The target is IS222, of the IS3 family, from Pasteurellaceae: MVKLFTPEYKKQCVDMVLEGKHSVTQVCKMMRVSQSALNRWRRQFLAEQQGITPTAPAISAEQREIQRLRAENEQLRSDNALLKKVSAFLLEKS

The starting binder is an antibody Fv: VH: QVQLQESGPGLVKPSQTLSLTCSFSGFSLTTFGVGVGWIRQPSGKGLEWLAHINSRDVKNYNPSLKSRLTISKDTSKNQVSLKITSVTAADTAVYFCAHLDALIYAFSYWGQGTLVTVSS VL: DIQMTQSTSSLSASVGDRVTITCRASQSVILDLNWYQQKPGKAVKLLIYYTDYLQSGVPSRFSGSGSGTDYTLTISSLQQEDFATYFCQQGEDYPWTFGQGTKLEIK

This is the structural model for those sequences.
Amino acid sequence: MVKLFTPEYKKQCVDMVLEGKHSVTQVCKMMRVSQSALNRWRRQFLAEQQGITPTAPAISAEQREIQRLRAENEQLRSDNALLKKVSAFLLEKS
Amino acid sequence: QVQLQESGPGLVKPSQTLSLTCSFSGFSLTTFGVGVGWIRQPSGKGLEWLAHINSRDVKNYNPSLKSRLTISKDTSKNQVSLKITSVTAADTAVYFCAHLDALIYAFSYWGQGTLVTVSS
Amino acid sequence: DIQMTQSTSSLSASVGDRVTITCRASQSVILDLNWYQQKPGKAVKLLIYYTDYLQSGVPSRFSGSGSGTDYTLTISSLQQEDFATYFCQQGEDYPWTFGQGTKLEIK
């Protein structure tokens, strides 16, 4: 069964690694996550710290805000395009 | 420009305490996830991790040497120190300090190394 | 302890050759594998981290691959400056351990 984890939980696991008191293997045991999952999250977090916005939900708060703003921008651009089409249609009928 | 430089005594007599200092620049040992570690290499042999310390004063030691090792830091001087007690000829090696990135658990930048010979 | 084994201690090659160096872990390290280059009289240099991420300033002819217990470092077109000893290292569990090294020599 595939287990879904929140970005906040992933960040907690990554922070335990950064704190340095526990090895990756120990964090996996404590948090009951696979080594594969934790190492994937570490790689994603590293990319996020380098300014790369992931396709999956971001782990860092900074990159999550960038994802939110980009989604909002795309929605606003879509809304604006629709309004332009409606306006052109109405002018054509006049 | 990350730079690290080891300094040590060069020659140490058996049963004495070996003291090493790592002086570094280009990074701060106050940043979360940053550390400094020590690795040694006996002549013609491989690399052996000894210890590391991070910005939150978390210390990890190689269990095979743990009883003889003490690592400490002086953040105001950008220095990390390692002491090895009760040395023997087996402790003869080149000693390196290196920048540790805890996100990848890799030693991203290394010093040139300093040779320490244990001889009577 | 996780033991890292580099089965080849010495390898001879010519400039321009494609070279592959192997590393095997006694337990799965799940991509948590780094590669270093050591030349006499110089600081050790991190080349590859997380199996296949290239460290800043490292030429693109270096690449890494692998999974589980088996990992490789590849130099696609060997240059004069690449003659050195290469070590793998695992970061998955304490104590962190290195392979014994593979010395790359001019044929």

The site is mostly helical. It combines a hydrophobic patch (Leu18, Phe45, Leu46), two arginines (Arg42, Arg43), a polar flank (Thr25, Gln35, Asn39) and a loop from Gly20 to Ser23. Heavy- and light-chain residues carry the prefixes H: and L: and are numbered sequentially along each chain; target residues have no prefix. All structures and rankings come from a model's prediction of each interface, not from measurement. Each mutant is built on the incumbent, the best design so far, and compared with it.

## Mutant 1

H:N54H replaces an asparagine bonded to the Glu19 backbone. L:E92Y replaces a glutamate that hydrogen-bonds to Gln35, Asn39 and, through its backbone, Val24 and Thr25. The mutant ranks about level with the start, which remains the incumbent. H:His54 rests on Gly20, while L:Tyr92 bonds to Thr25 and lies against Gln35, perhaps offsetting the lost bonds.

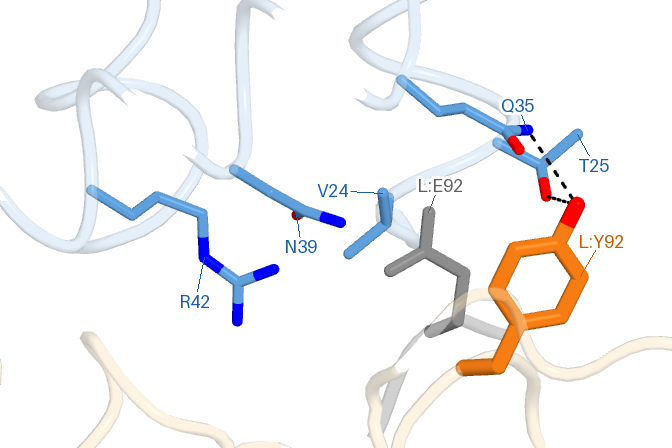
L:E92Y near Val24, Thr25, Gln35 and Asn39, with the old side chain gray, the new one orange and target residues blue. The close-ups each come from a single predicted structure, whose polar contacts are dashed; the text goes by what most predictions agree on, which may be fewer bonds.

## Mutant 2

H:L103Y enlarges a leucine nestled among Leu18, Arg42, Phe45 and Leu46. L:Y94L removes a tyrosine that touches Ser23 and bonds to the Gly20 backbone. This pair ranks far worse. No reliable binding geometry emerges; crowding in the hydrophobic patch or a lost loop contact could be responsible.

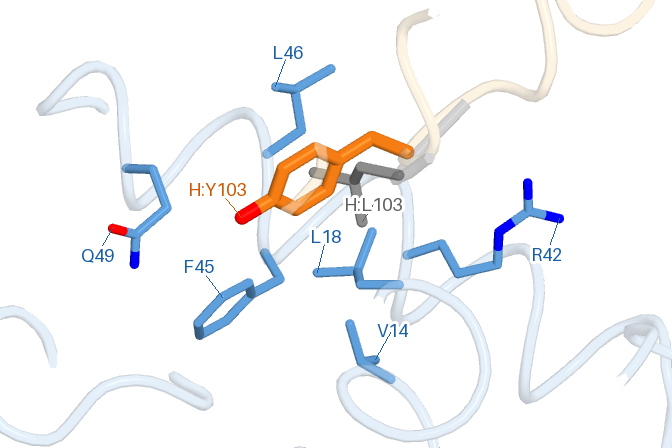
H:L103Y among Leu18, Arg42, Phe45 and Leu46.

## Mutant 3

H:V58L and H:A102L enlarge a valine lying against Gly20 and Lys21 and an alanine touching Leu18. The ranking hardly moves. H:Leu58 shifts to Glu19, and H:Leu102 reaches Gly20 as well as Leu18, so the extra bulk seems to fit without adding much.

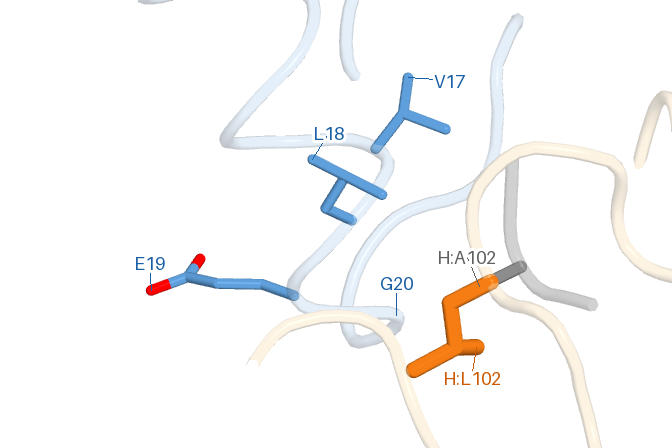
H:A102L beside Leu18 and Gly20.

## Mutant 4

H:V58E puts an acid in place of the valine on Gly20 and Lys21, and L:Y50E does the same to a tyrosine lying against Arg42 and Arg43. The result ranks far worse, and its docking is uncertain. Although glutamate complements these basic residues in charge, it may be a poor substitute for nonpolar or aromatic packing.

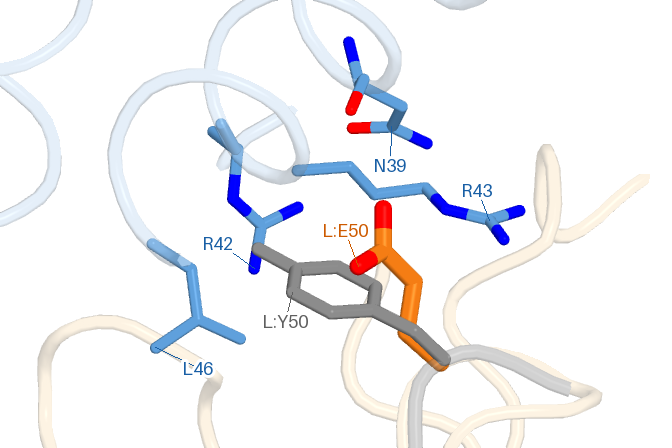
L:Y50E laid onto the incumbent's pose, near Arg42 and Arg43.

## Mutant 5

H:L103I reshapes the leucine in the hydrophobic patch, and L:D52E lengthens the aspartate salt-bridged to Arg43. Conservative as both are, the mutant ranks far worse. The model cannot place it with confidence. Since charge and hydrophobicity are preserved, shape probably matters at one or both positions.

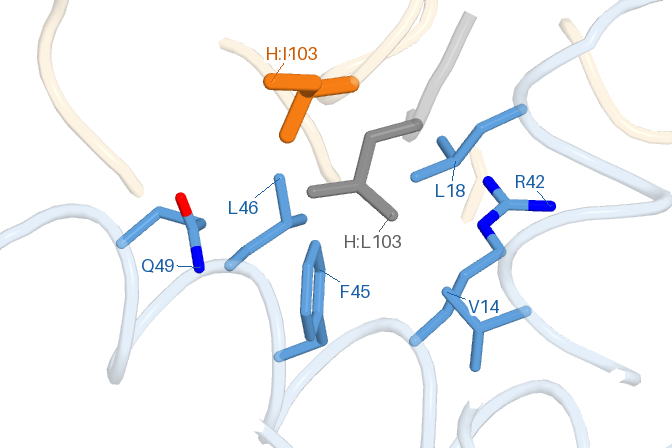
H:L103I among Leu18, Arg42, Phe45 and Leu46.

## Mutant 6

H:V58L again alters the contact with Gly20 and Lys21, now alongside L:E92A, which trims the glutamate bonded to Gln35 and Asn39. The combination ranks far worse and yields no dependable structure. Because mutant 3 tolerates H:V58L, the likelier cause is the missing polar side chain at L:92.

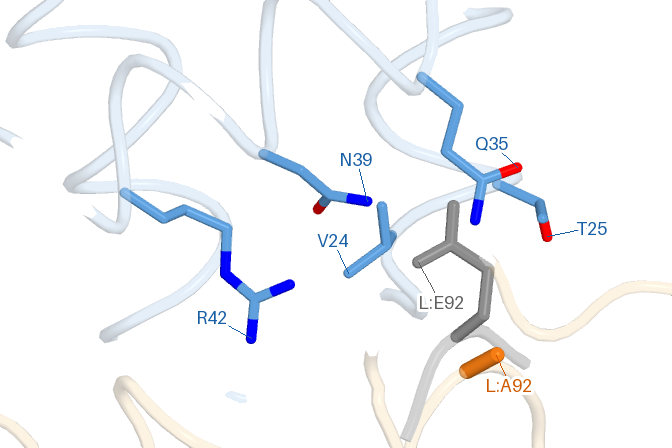
L:E92A near Thr25, Gln35 and Asn39.

## Mutant 7

L:Y49V shrinks a framework tyrosine resting on Leu46, and L:D93L replaces an aspartate that bonds to Ser23 and touches Thr25. The mutant ranks much like the incumbent. L:Val49 only grazes Leu46, as L:Leu93 does Ser23, suggesting that neither original contact is essential.

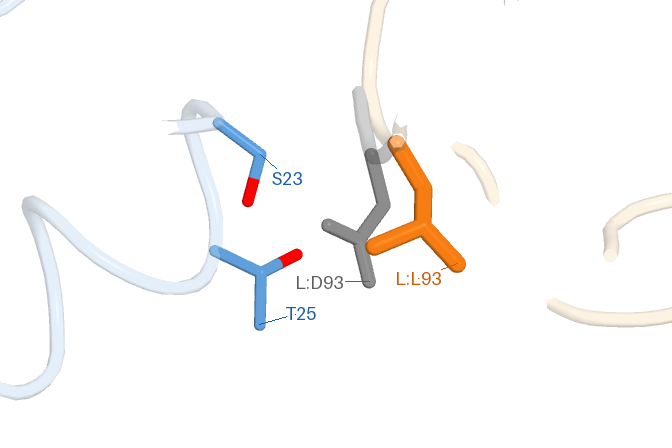
L:D93L beside Ser23 and Thr25.

## Mutant 8

H:V58I extends the valine on Gly20 and Lys21. L:I30G removes an isoleucine that touches Gln35 and Ser36 and whose backbone bonds to Asn39. This mutant ranks better and becomes the incumbent. H:Ile58 sits against Lys21, and L:Gly30 makes little contact, but L:Ser28 now bonds to Gln35 and L:Leu31 meets Asn39. Glycine may let the loop settle differently, though either mutation could supply the gain.

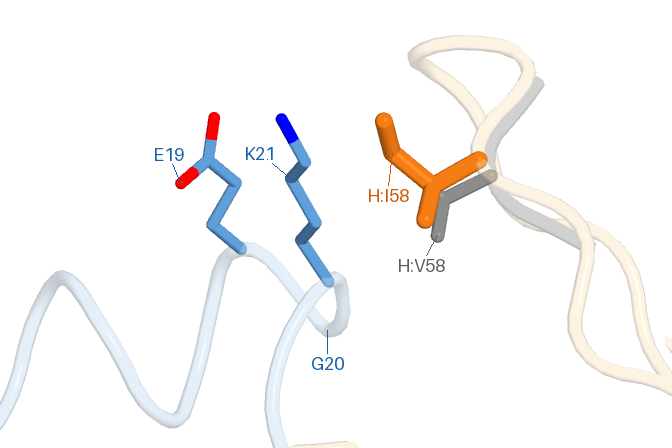
H:V58I beside Glu19, Gly20 and Lys21.

## Mutant 9

L:D32A removes the aspartate salt-bridged to Arg42, and L:D93L replaces the one by Ser23 and Thr25. Together they rank worse. Neither new residue holds a steady contact, and H:Tyr105 loses its bond to Val17 and its packing on Val24. Mutant 7 tolerates L:D93L, which points to the lost salt bridge.

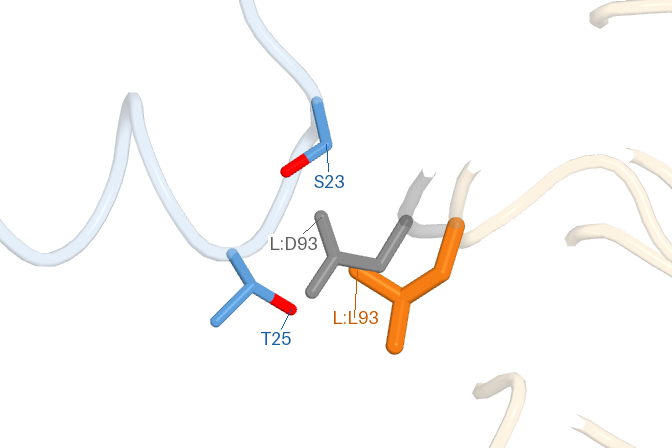
L:D93L near Ser23 and Thr25.

## Mutant 10

H:D101N neutralizes an aspartate with no stable target contact, while L:L31E replaces the leucine on Asn39. Little changes in the ranking. L:Glu31 keeps that contact and adds a salt bridge to Arg43, but hydrogen bonds to Val17, Val24 and Gln35 disappear elsewhere, possibly cancelling the benefit.

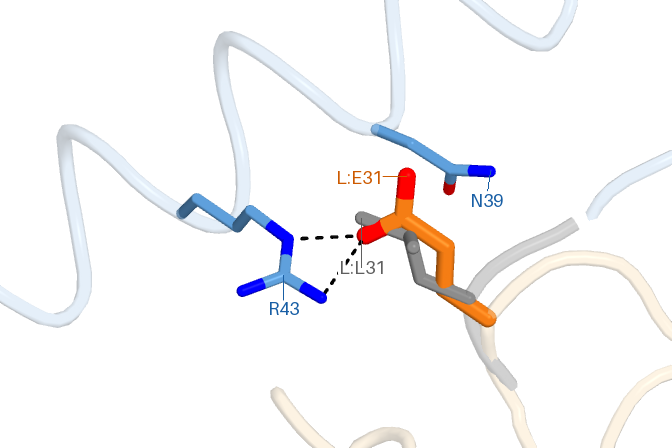
L:L31E beside Asn39 and Arg43.

## Mutant 11

H:L103M changes the leucine on Leu18, Phe45 and Leu46. L:E92Q neutralizes the glutamate engaging Val24, Thr25 and Gln35. The mutant ranks on a par with the incumbent. H:Met103 keeps those hydrophobic partners, presumably because it is flexible enough to imitate leucine. L:Gln92 bonds to Thr25 and Gln35, so charge seems unnecessary there.

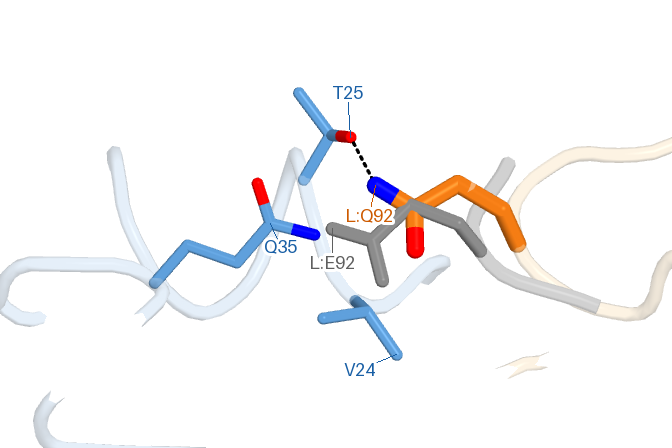
L:E92Q near Val24, Thr25 and Gln35.

## Mutant 12

H:Y105N replaces a tyrosine that lies against Val17 and Val24 and bonds to the Val17 backbone. L:E92N shortens the glutamate by Val24, Thr25 and Gln35. The pair ranks better, and both mutations carry forward. L:Asn92 keeps the backbone bond to Val24 and bonds to Thr25 and Gln35, while H:Asn105 scarcely reaches the target. H:Phe32 gains contact with Asp15, and H:Leu103 with Arg42. The smaller residues may allow closer seating, but their contributions cannot be separated.

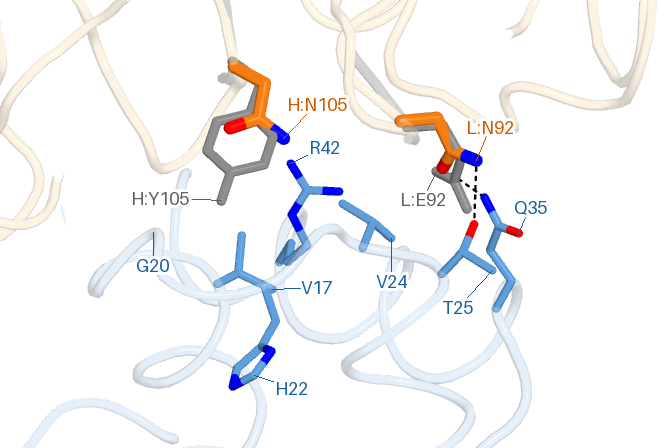
L:E92N and H:Y105N with Val17, Val24, Thr25, Gln35 and Arg42.

## Mutant 13

H:I58N makes the residue on Lys21 polar, and L:G30R adds a long side chain where glycine just brushes Gln35 and Asn39. This mutant ranks far worse. H:Asn58 forms new hydrogen bonds to Glu19, and L:Arg30 to Gln35 and Asn39, but L:Asn92 and L:Tyr94 lose theirs to the Val24 and Gly20 backbones. The new bonds may come at the expense of overall fit.

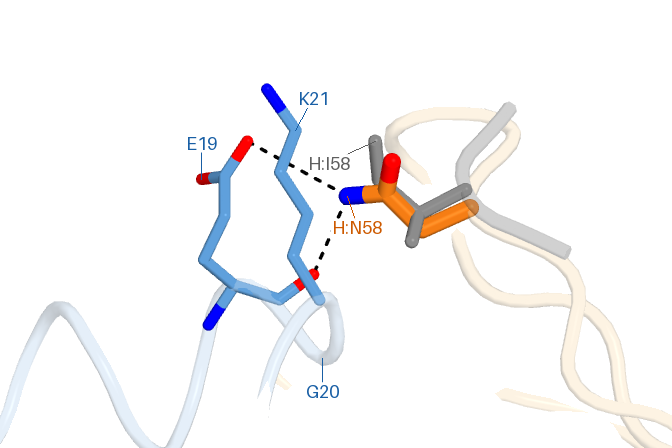
H:I58N beside Glu19, Gly20 and Lys21.

## Mutant 14

L:D52Q takes the charge from the aspartate paired with Arg43, and L:Y94E replaces the tyrosine at Gly20 and Ser23. The ranking is far worse. With no trustworthy geometry to inspect, the cause stays open: the lost charge, the lost ring or both could matter.

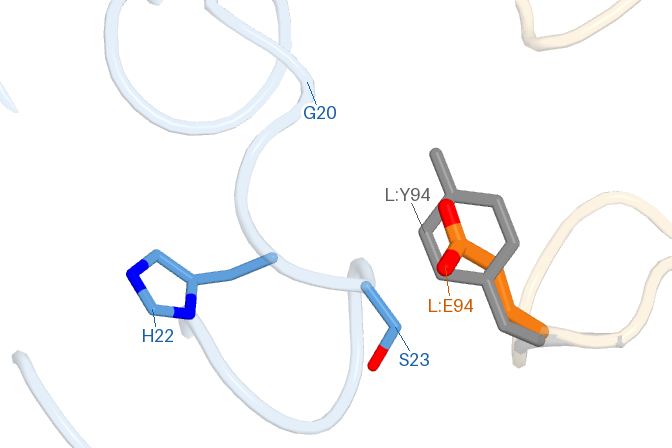
L:Y94E laid onto the incumbent's pose, near Gly20, His22 and Ser23.

## Mutant 15

H:I104V trims an isoleucine touching Leu46, and L:Y49F removes the hydroxyl from a tyrosine that now only skims Leu46 and Gln50. Ranking better, this mutant takes over as incumbent. L:Phe49 packs against Leu46 as H:Val104 draws back, so the two may share the space around this hydrophobic residue more comfortably.

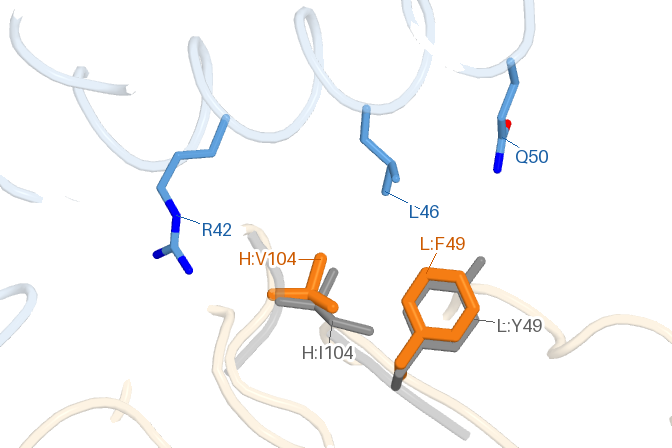
H:I104V and L:Y49F around Arg42, Leu46 and Gln50.

## Mutant 16

H:F32N removes a ring covering Asp15, Leu18 and Glu19, while L:G30Y adds one where glycine lightly touches Gln35 and Asn39. The mutant ranks worse. L:Tyr30 engages both of those residues, but H:Asn32 hardly reaches Leu18. Lost aromatic packing is a plausible cause, as is bulk at L:30, which mutant 13 also adds.

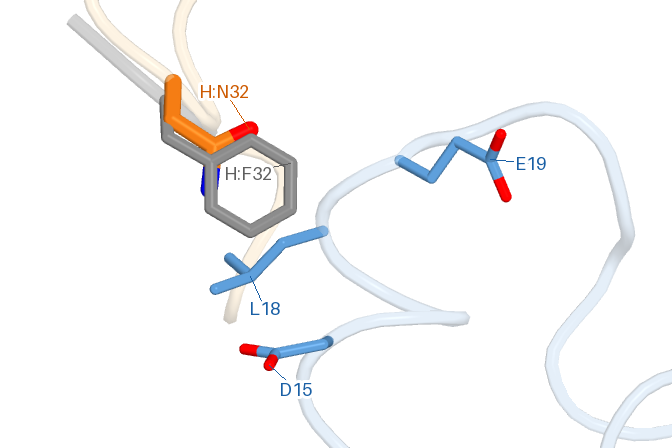
H:F32N beside Asp15, Leu18 and Glu19.

## Mutant 17

H:L103D puts a charge in place of the leucine on Leu18, Arg42, Phe45 and Leu46, and L:Y94S shrinks the tyrosine on Ser23. These rank far worse, leaving the binding mode unresolved. Burying an acid among hydrophobic residues is probably costly, although the serine may contribute too.

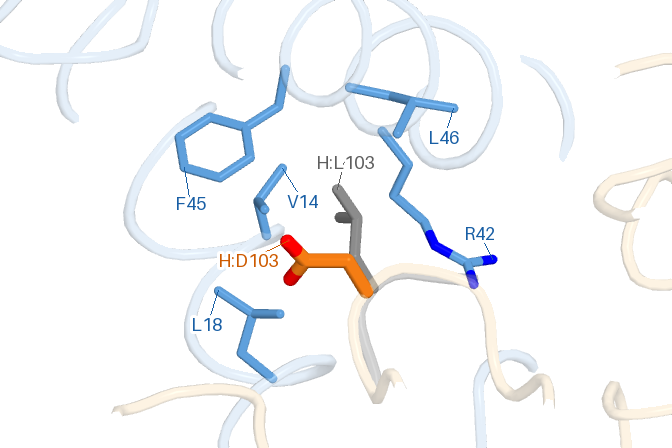
H:L103D laid onto the incumbent's pose, among Leu18, Arg42, Phe45 and Leu46.

## Mutant 18

L:Y50W enlarges the tyrosine that lies against Arg42 and Arg43 and bonds to the Asn39 backbone. L:D93L replaces the aspartate now bonded to Thr25. The ranking is essentially unchanged, and the incumbent stays. L:Trp50 keeps both arginines and reaches Leu46, while L:Leu93 only brushes Ser23. The broader ring may compensate for losses that include the salt bridge from L:Asp52 to Arg43.

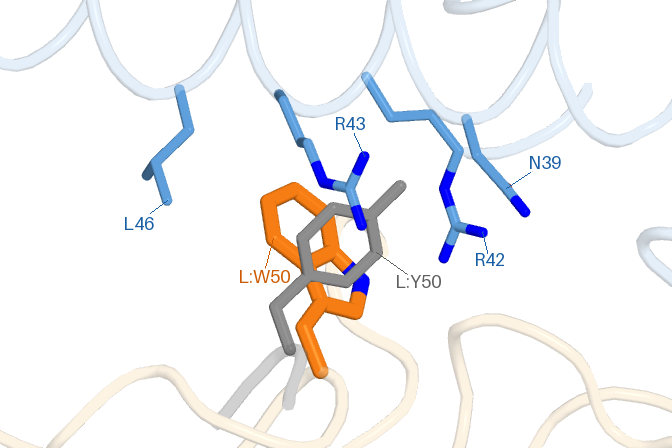
L:Y50W near Asn39, Arg42, Arg43 and Leu46.

## What the target wants

The best design is mutant 15, which carries H:V58I, H:I104V, H:Y105N, L:I30G, L:Y49F and L:E92N. It ranks far better than the start, and its interface is predicted with confidence.

Its sequence is: VH: QVQLQESGPGLVKPSQTLSLTCSFSGFSLTTFGVGVGWIRQPSGKGLEWLAHINSRDIKNYNPSLKSRLTISKDTSKNQVSLKITSVTAADTAVYFCAHLDALVNAFSYWGQGTLVTVSS VL: DIQMTQSTSSLSASVGDRVTITCRASQSVGLDLNWYQQKPGKAVKLLIFYTDYLQSGVPSRFSGSGSGTDYTLTISSLQQEDFATYFCQQGNDYPWTFGQGTKLEIK

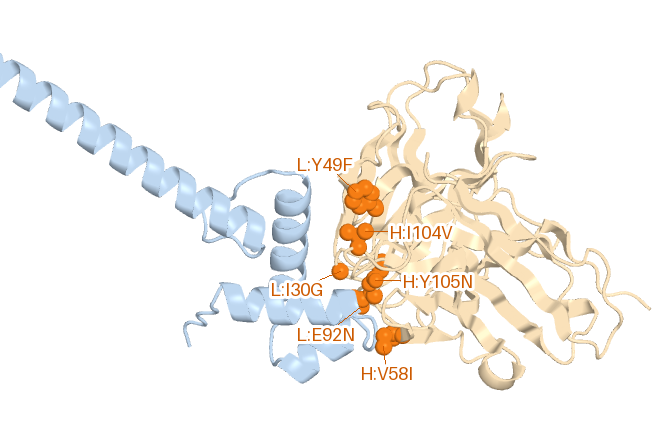
The final complex, with the target pale blue, the binder pale orange and side chains that differ from the start as orange spheres.

At the hydrophobic patch, the predictions favor leucine at H:103, with methionine tolerated, flanked by H:Phe32 on Leu18 and L:Phe49 on Leu46. At the arginines, they favor an aromatic ring at L:50 and aspartate at L:32; L:Asp52 pairs with Arg43, though one mutant loses that bridge without a clear penalty. The polar flank appears to want a hydrogen-bonding side chain at L:92, asparagine in the best design, while H:Ile58 and L:Tyr94 cover the target's loop. Smaller residues at L:30, H:104 and H:105 accompany the gains, and L:93 is forgiving.

The predictions disfavor mutants that put tyrosine, isoleucine or aspartate at H:103, cut L:32 or L:92 to alanine, restore bulk at L:30, or remove the rings at H:32, L:50 or L:94. Because every mutation is tested with a partner, each of these preferences remains an inference.